# Side-chain swaps in an antibody Fv against a Lachnospiraceae rhodanese-like domain-containing protein

Target sequence: MSIFKKKLTVNEAINKAHTSENAMLIDCRTKDEFNHGHVAGAVNIPLNKITEDRILRRFPDKETSLYIIGSYNFRPEKAVKAFKKLGYKNAIFGGNMEEHYGMLKK

Starting Fv: VH: EVKLVESGGGLVQPGGSLKLSCATSGFTFSDFIMYWVRQNSEKRLEWVAFIRGKSSFTFYADIVKGRFTISRDNAKNTLYLQMSRLKSEDTAMYYCTRGVMRILEDGLKTLTLQDWGQGTLVTVSA VL: DIQMTQTTSSLSASLGDRVTISCRASQDIESYLNWYQQKPDGTVKLLIFYASNLKSGVPSRFSGSGSGTDYSLTISNLEQEDIATYFCQQTFLAPLTFGGGTKLEIL

The predicted pose of the binder on its target:
Amino acid sequence: MSIFKKKLTVNEAINKAHTSENAMLIDCRTKDEFNHGHVAGAVNIPLNKITEDRILRRFPDKETSLYIIGSYNFRPEKAVKAFKKLGYKNAIFGGNMEEHYGMLKK
Amino acid sequence: EVKLVESGGGLVQPGGSLKLSCATSGFTFSDFIMYWVRQNSEKRLEWVAFIRGKSSFTFYADIVKGRFTISRDNAKNTLYLQMSRLKSEDTAMYYCTRGVMRILEDGLKTLTLQDWGQGTLVTVSA
Amino acid sequence: DIQMTQTTSSLSASLGDRVTISCRASQDIESYLNWYQQKPDGTVKLLIFYASNLKSGVPSRFSGSGSGTDYSLTISNLEQEDIATYFCQQTFLAPLTFGGGTKLEIL
């Protein structure tokens, strides 16, 4: 049963990931989208690359907090579910890039 | 000043067991992921295992799974490696290392094995 | 597993020289690469992290470069204390694999 909770904005998720020692900012958009502009400090894991072997080897510490940002059409929500299915219980919806303000890196 | 001091190495026959210890000081031990890394006689370095600071989460290299157990005692600031069913290929200098997640100026995080002990030698010989 | 190759296992140079040590990964490691120095007495120190970031306290004559699969450690103005074996390590995917090492000797 989900309850309605205040969603993080992308800028809030960026701040939480940057201020927490054991947290990662994950951009689940495609590699091309990421290369055309992304938040500094984000790691690109496209939704279709969230597979068991790759993710366990990339993030072997399953207690890592993962703040998942992406784009509309439910990609970040799907990515959160995918990470949780793999045992990353601290995967958290981190917002949509369409709502981001501030500088982007290429 | 960070200090890591390994002990417990020695000569053991194949199939035997040995428990290594790493005494630590100079940092808040429970805050850090700790690693064992070994170096064989050909000087090749191999990652062996790690353990999280405040949970029991552990991860092992495939070649030691089921034979080695990494553990820690946060009250004693000590890391352990229990080795069983030892083989000649386990002969190596075993290093205790402290994992440190370094944050770059742009916020990207990357793992380092920042601090290393002097090592303890394990020799497995018939 | 990601294989890390240091093609040169041993290298000799003179004091004051500039030397470059190469490291190649079997796949793109996205600059998740560290360099370590092991002195003859066995002491190991971190030099460079994330391909090109110098650890605090390491002399500026050390530098790292590269991306993708190809990386280098450069030592300028070689000093006697630089006698050591140098290892690269990728931290992109577990297991965190090391190169075979490059032993540096000074003539």

Heavy-chain residues are marked HC and light-chain residues LC, each numbered sequentially along its chain. Residues without a prefix belong to the target. All structures and binding effects here are computed, and none has been tested experimentally.

In the starting model, CDR-L3 lies against the helical residues R57 and R58, and CDR-H2 covers the loop from P60 to E63. CDR-H3 reaches G41, K105 and the stretch from A17 to M24. Each mutant is built on and compared with the reference, the best design up to that point.

## CDR-H3 and CDR-L3

Mutant 1 is HC L108→I / LC A94→F. HC L108 rests on G41, while LC A94 hydrogen-bonds to R57 through its backbone and packs against R57 and P60. Relative to the starting design, the pair makes the Fv a better predicted binder, so both swaps are carried into the new reference.

LC F94 keeps the alanine's contacts, and HC I108 only grazes G41. HC F59 gains L56 and HC I103 gains E21, while HC F57 leaves K62 and LC Y32 loses a hydrogen bond to R58. The larger ring plausibly covers more of the proline and the arginine's aliphatic stem, although neither swap is tested alone.

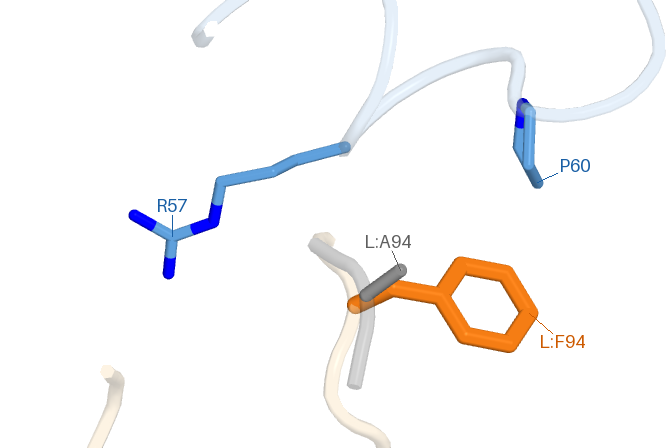
LC A94→F beside R57 and P60, with the old side chain in gray, the new one in orange and target residues in blue. In every panel, a dashed line is a polar contact in that particular model; the text counts only contacts that most of the models share.

Mutant 2 is HC K109→A / LC F94→Q. HC K109 hydrogen-bonds to the backbone of A17, S20 and A23 and lies against M24, and LC F94 sits on R57 and P60. These swaps are predicted to hurt binding severely.

The pose shifts, leaving HC A109 with only a faint touch on G41. LC Q94 retains its packing but only part of the hydrogen bonding to R57. New bonds to N22, H38 and G41 do not compensate. A lysine amine can serve several backbone carbonyls at once, which alanine cannot, so its removal is a likely cause.

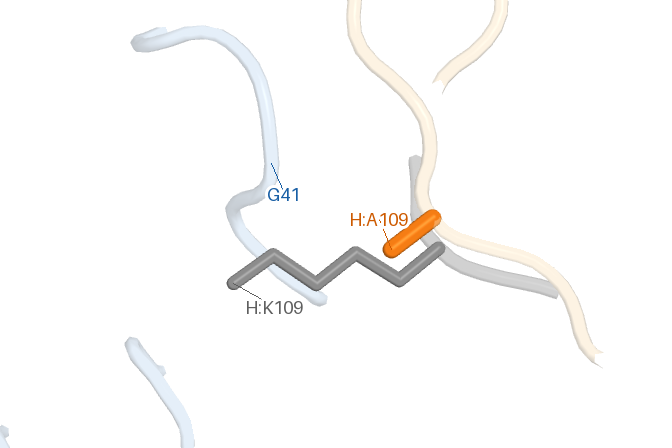
HC K109→A near G41, with the old binder laid onto the new pose.

Mutant 3 is HC I103→Y / LC L93→V. HC I103 contacts E21, and LC L93 lies along R57 and R58. With these swaps, the modelled complex forms less readily.

HC Y103 scarcely reaches E21, whereas LC V93 still packs on both arginines. The visible change is thus in CDR-H3, where a rigid aromatic ring may fit less well than isoleucine, but the shorter valine could also contribute.

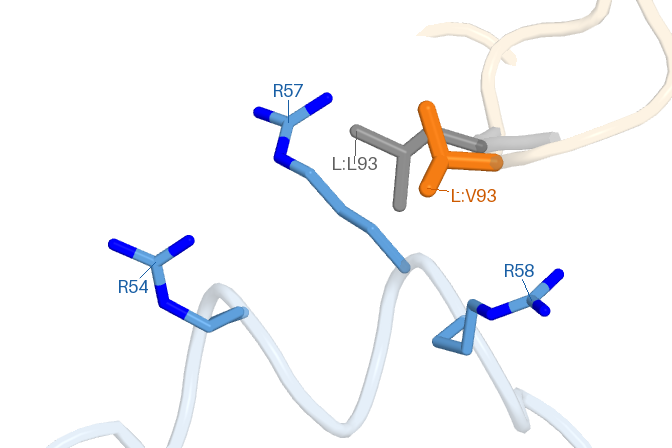
LC L93→V with R54, R57 and R58.

Mutant 4, LC L93→T / LC F94→I, alters the neighboring residues that cover R57, R58 and P60. It behaves in the predictions as a binder about equivalent to the reference, which is retained.

Both new residues preserve the old contacts, and LC Y32 regains its hydrogen bond to R58. Isoleucine appears able to supply a nonpolar surface at LC 94 in this setting. Tolerance of threonine, which resembles valine in shape, also hints that HC Y103 was the larger burden in mutant 3.

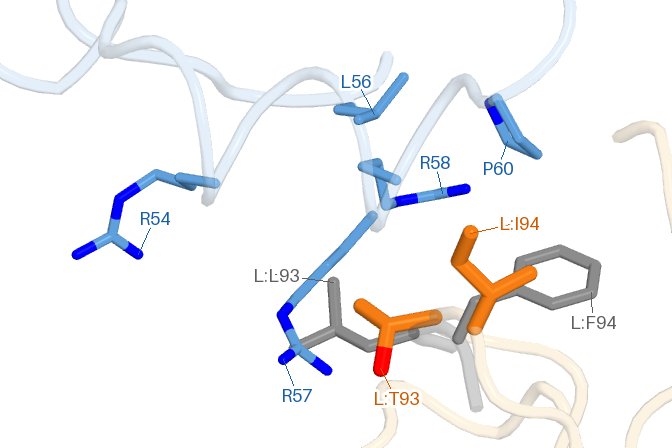
LC L93→T / LC F94→I with R54, L56, R57, R58 and P60.

## The light chain around R58

Mutant 5 is LC Y32→W / LC F92→G. LC Y32 brushes V43 and R58, and LC F92 packs against R58. Compared with the reference, the mutant is a far poorer predicted binder.

LC W32 is as marginal as the tyrosine, LC G92 hardly meets R58, and HC I103 leaves E21. Glycine removes the side chain covering the arginine and may loosen the loop. This is the likelier explanation, though a cost from the bulky tryptophan is not excluded.

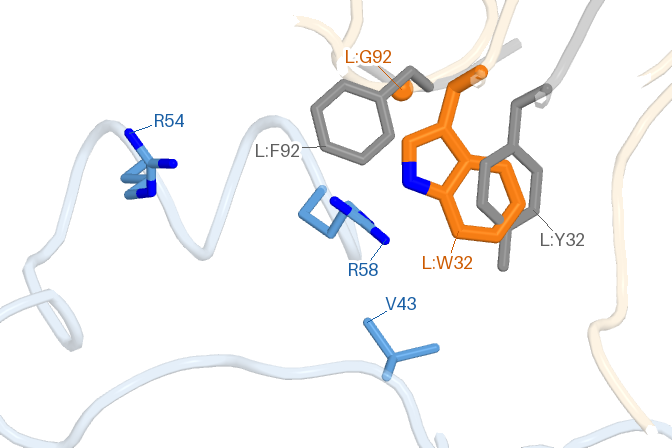
LC Y32→W / LC F92→G with V43, R54 and R58.

Mutant 6 is LC F92→D / LC P95→G, replacing that same ring on R58 and a proline that lightly touches R57. The pair is expected to impair binding greatly.

The model gives no reliable placement for the Fv, so new contacts cannot be assigned. Aspartate might seem suited to an arginine-rich patch, but it sacrifices nonpolar surface and is costly to desolvate. Exchanging proline for glycine may also release the shape of CDR-L3.

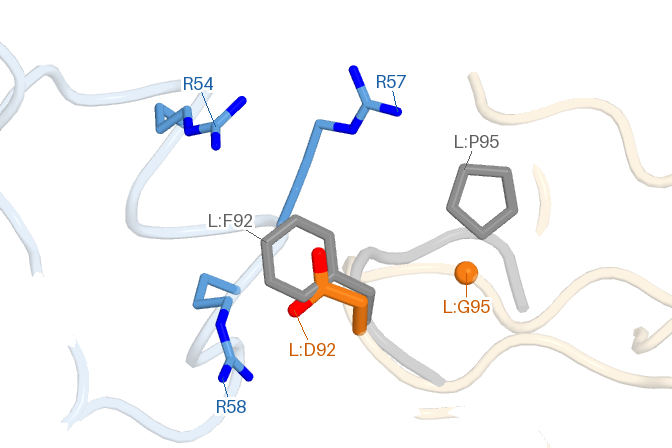
LC F92→D / LC P95→G near R54, R57 and R58, with the mutant laid onto the earlier design's pose.

## CDR-H2 and the CDR3 loops

Mutant 7 is HC F50→M / HC K109→P. HC F50 rests on P60, and HC K109 binds the backbone of A17, S20 and A23. After these swaps, the complex is predicted to form less readily.

The Fv moves, HC M50 makes no consistent contact, and HC P109 settles on G41 and V43. Hydrogen bonds to N22, T64 and H38 appear, while packing on L56 and E21 disappears. Losing the lysine's amine and losing the ring on P60 are both credible causes.

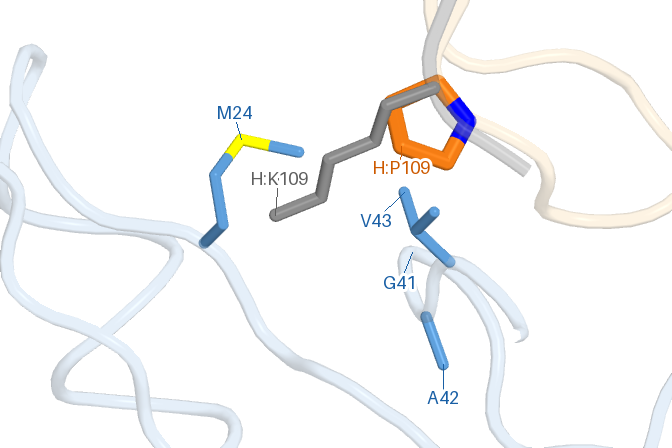
HC K109→P with M24, G41, A42 and V43, the old binder laid onto the new pose.

Mutant 8 is HC S55→K / HC F59→L. In the reference, HC S55 only skims E63, and HC F59 spans L56 and P60. The mutant behaves as a roughly equivalent binder in the model, and the reference stands.

HC K55 forms a salt bridge with E63, and HC L59 keeps P60 but not L56. LC Y32 bonds to R58, while LC F94 loses its packing on R57 and HC I103 its packing on E21. Gains and losses may cancel, and an exposed salt bridge often adds little because water competes for both charges.

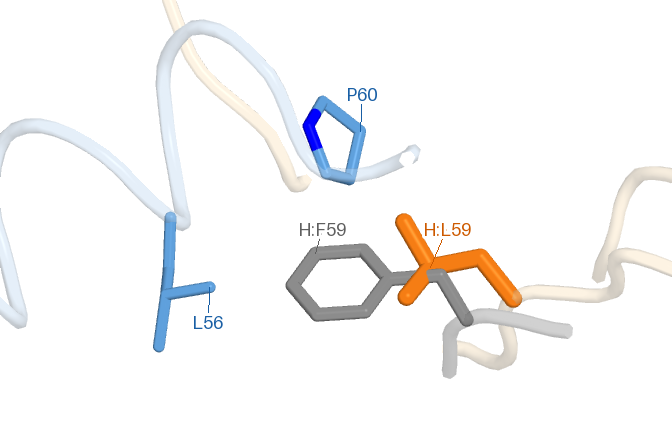
HC F59→L with L56 and P60.

Mutant 9 is HC D106→E / LC F94→G. HC D106 makes a backbone hydrogen bond with G41 and a salt bridge with K105, and LC F94 covers R57 and P60. Relative to the reference, these swaps make the Fv a much poorer predicted binder.

HC E106 preserves both interactions and adds packing on A40. LC G94 keeps a backbone bond to R57 but loses all its packing. The contacts therefore point to LC 94, where backbone bonding without a side chain seems insufficient.

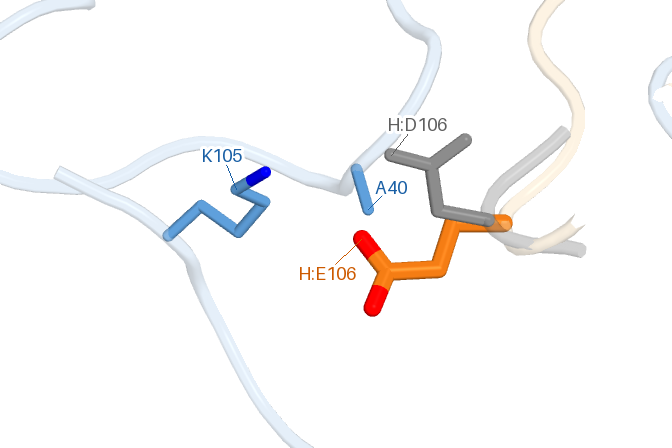
HC D106→E with A40 and K105.

Mutant 10 is HC K109→S / LC L93→W, replacing the lysine bound to A17, S20 and A23 and the leucine on R57 and R58. The swaps are predicted to be very damaging to binding.

HC S109 has no lasting contact with the target. LC W93 extends its packing to R54 and HC I108 settles onto G41, while HC I103 leaves E21. Serine can donate a hydrogen bond but is probably too short to reach the lysine's partners, and the broader tryptophan contact does not rescue the design.

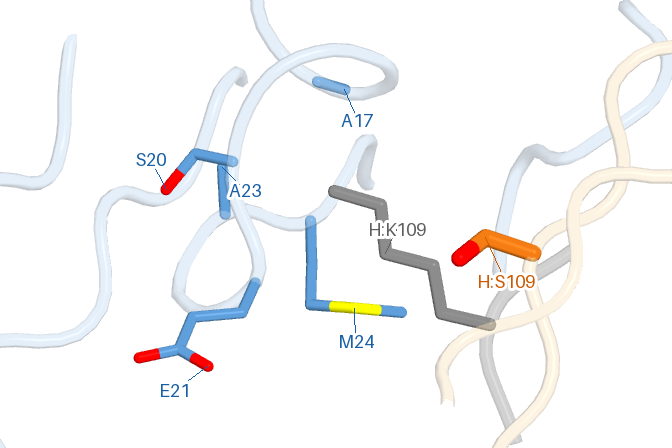
HC K109→S with A17, S20, E21, A23 and M24.

Mutant 11, HC K109→S / LC F94→D, removes the same lysine together with the ring on R57 and P60. The complex is computed to form far less readily.

No dependable pose emerges. The swaps plausibly weaken two separate attachment points, one by removing the amine and the other by putting a charge where nonpolar packing had been. Their shares cannot be separated.

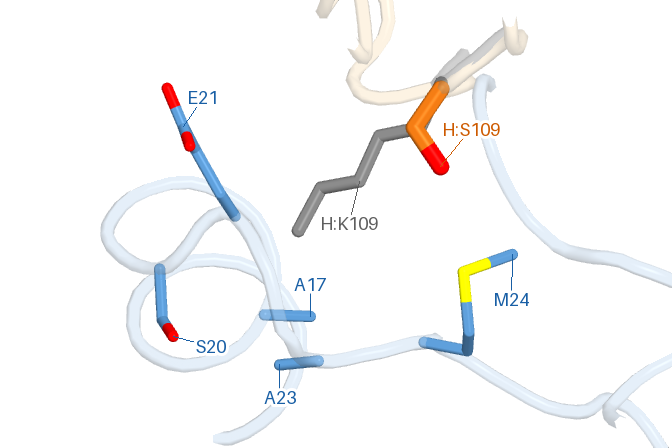
HC K109→S near A17, S20, E21, A23 and M24, with the mutant laid onto the earlier design's pose.

Mutant 12 is HC G107→L / LC F92→L. HC G107 lies at the edge of contact with H18 and A40's neighbor G41, and LC F92 packs against R58. The mutant behaves as an improved binder in the predictions and becomes the reference, carrying both swaps forward.

HC L107 packs against H18 and A40, LC L92 maintains the contact with R58, and HC I103 leaves E21. The added side chain at HC 107 may cover surface that glycine left open, though its effect is not isolated. LC 92 apparently needs nonpolar bulk rather than an aromatic ring as such.

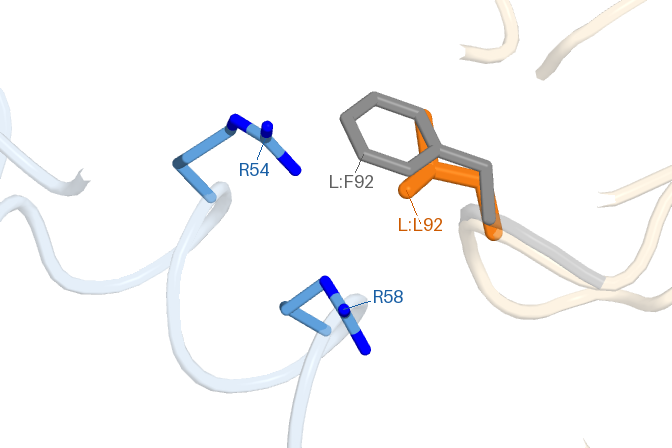
LC F92→L with R54 and R58.

## The rim of the interface and its neighbors

Mutant 13 is HC S56→G / HC I103→T. Neither original residue contacts the target consistently in the current reference. The swaps make the Fv a poorer predicted binder than that reference.

HC G56 remains out of contact, and HC T103 just reaches H18. HC R102 moves onto S20 and E21 and HC L104 onto H18, while HC D106 loses both its bond to G41 and its salt bridge with K105. This rearrangement suggests that HC I103 helps shape CDR-H3, which could also account for mutant 3.

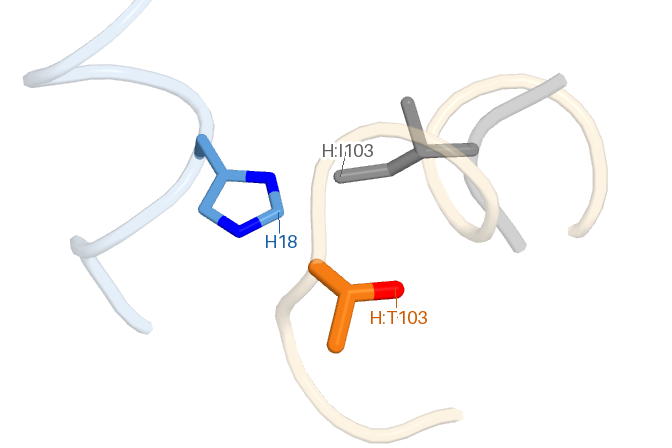
HC I103→T near H18, with the old binder laid onto the new pose.

Mutant 14 is HC S56→G / LC K55→Q, again at positions without regular target contact. The pair is predicted to leave binding essentially unchanged, and it is not carried forward.

Neither replacement engages the target. Because HC S56→G is tolerated here, the loss in mutant 13 most likely comes from HC I103→T.

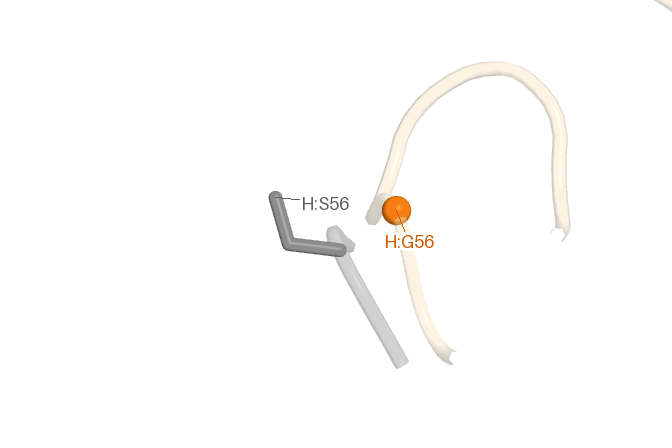
HC S56→G, with no target residue close enough to be drawn.

Mutant 15 is HC R52→Y / LC Y32→H. HC R52 hydrogen-bonds to N22 and lies against D61 in a salt bridge, while LC Y32 grazes V43 and R58. The modelled complex forms about as readily as before, so the reference is kept.

HC Y52 packs against D61 and hydrogen-bonds to it, without the N22 bond. LC H32 only brushes R58. A large, neutral hydrogen-bond donor thus seems able to stand in for the charge at HC 52.

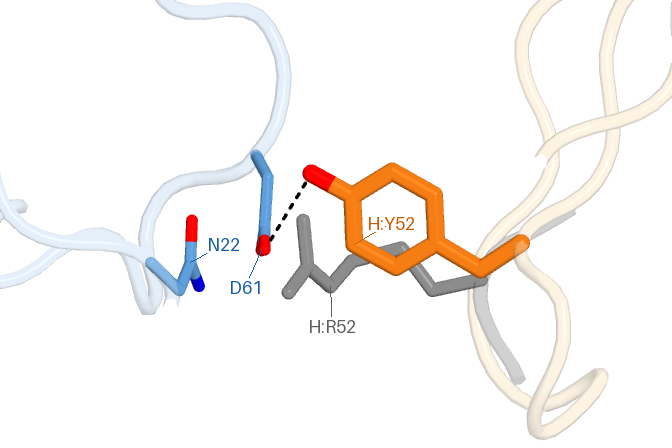
HC R52→Y with N22 and D61.

Mutant 16 is LC E30→H / LC F94→I. LC E30 lightly touches R54, and LC F94 binds R57 and packs on P60. The mutant behaves as a compromised binder in the predictions.

LC H30 loses touch with the target, LC I94 retains the ring's contacts, and HC F59 comes off P60. Since LC F94→I was tolerated in mutant 4, removing a negative charge near R54 may be responsible. The surrounding sequence differs, however, and the contacts do not settle the question.

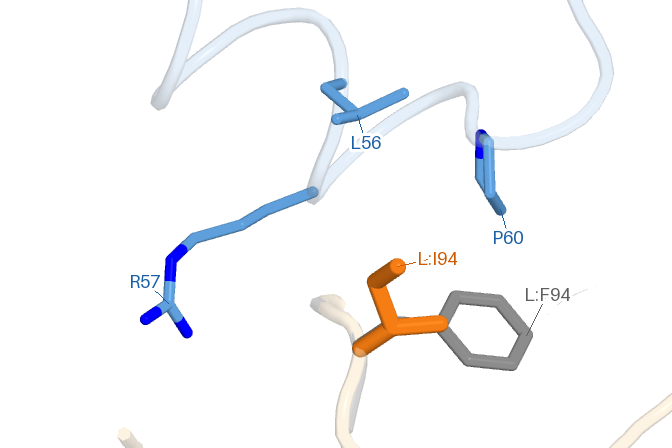
LC F94→I with L56, R57 and P60.

## The complete interface

The best design overall is mutant 12, which carries HC G107→L / HC L108→I / LC F92→L / LC A94→F. It is predicted to bind far better than the starting Fv, with a confidently modelled interface.

Final Fv: VH: EVKLVESGGGLVQPGGSLKLSCATSGFTFSDFIMYWVRQNSEKRLEWVAFIRGKSSFTFYADIVKGRFTISRDNAKNTLYLQMSRLKSEDTAMYYCTRGVMRILEDLIKTLTLQDWGQGTLVTVSA VL: DIQMTQTTSSLSASLGDRVTISCRASQDIESYLNWYQQKPDGTVKLLIFYASNLKSGVPSRFSGSGSGTDYSLTISNLEQEDIATYFCQQTLLFPLTFGGGTKLEIL

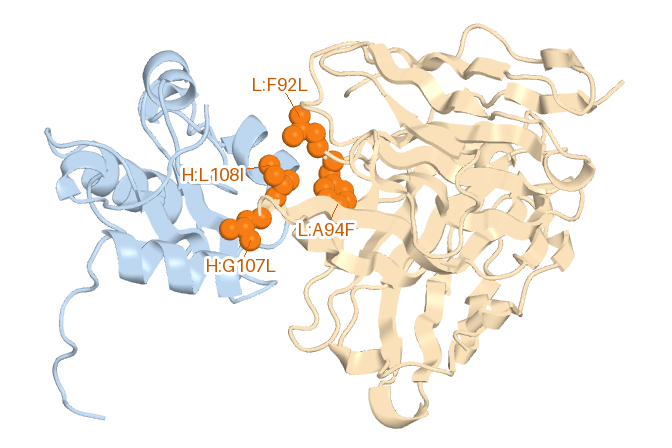
The whole final complex, with the target in pale blue, the binder in pale orange and side chains that differ from the start as orange spheres.

The predictions favor a binder that combines nonpolar packing around R57, R58 and P60 with polar attachments from CDR-H3. In CDR-L3, they favor leucine or phenylalanine at LC 92 against R58, and phenylalanine at LC 94 against R57 and P60, with its backbone bonded to R57. Isoleucine at LC 94 and threonine at LC 93 are tolerated together. LC D1 adds a salt bridge to R57, and HC F50, HC F57 and HC F59 complete the cover over P60.

In CDR-H3, the models favor lysine at HC 109 for the backbone of A17, S20 and A23, an acidic residue at HC 106 for K105, leucine at HC 107 for H18 and A40, and isoleucine at HC 103, probably for loop shape. HC 52 accepts arginine or tyrosine against D61.

Although the swaps were tested in pairs, the predictions consistently argue against replacing HC K109 and against glycine or aspartate at LC 92 or LC 94. Beside this target's arginines, they favor nonpolar cover at those two light-chain positions over added negative charge.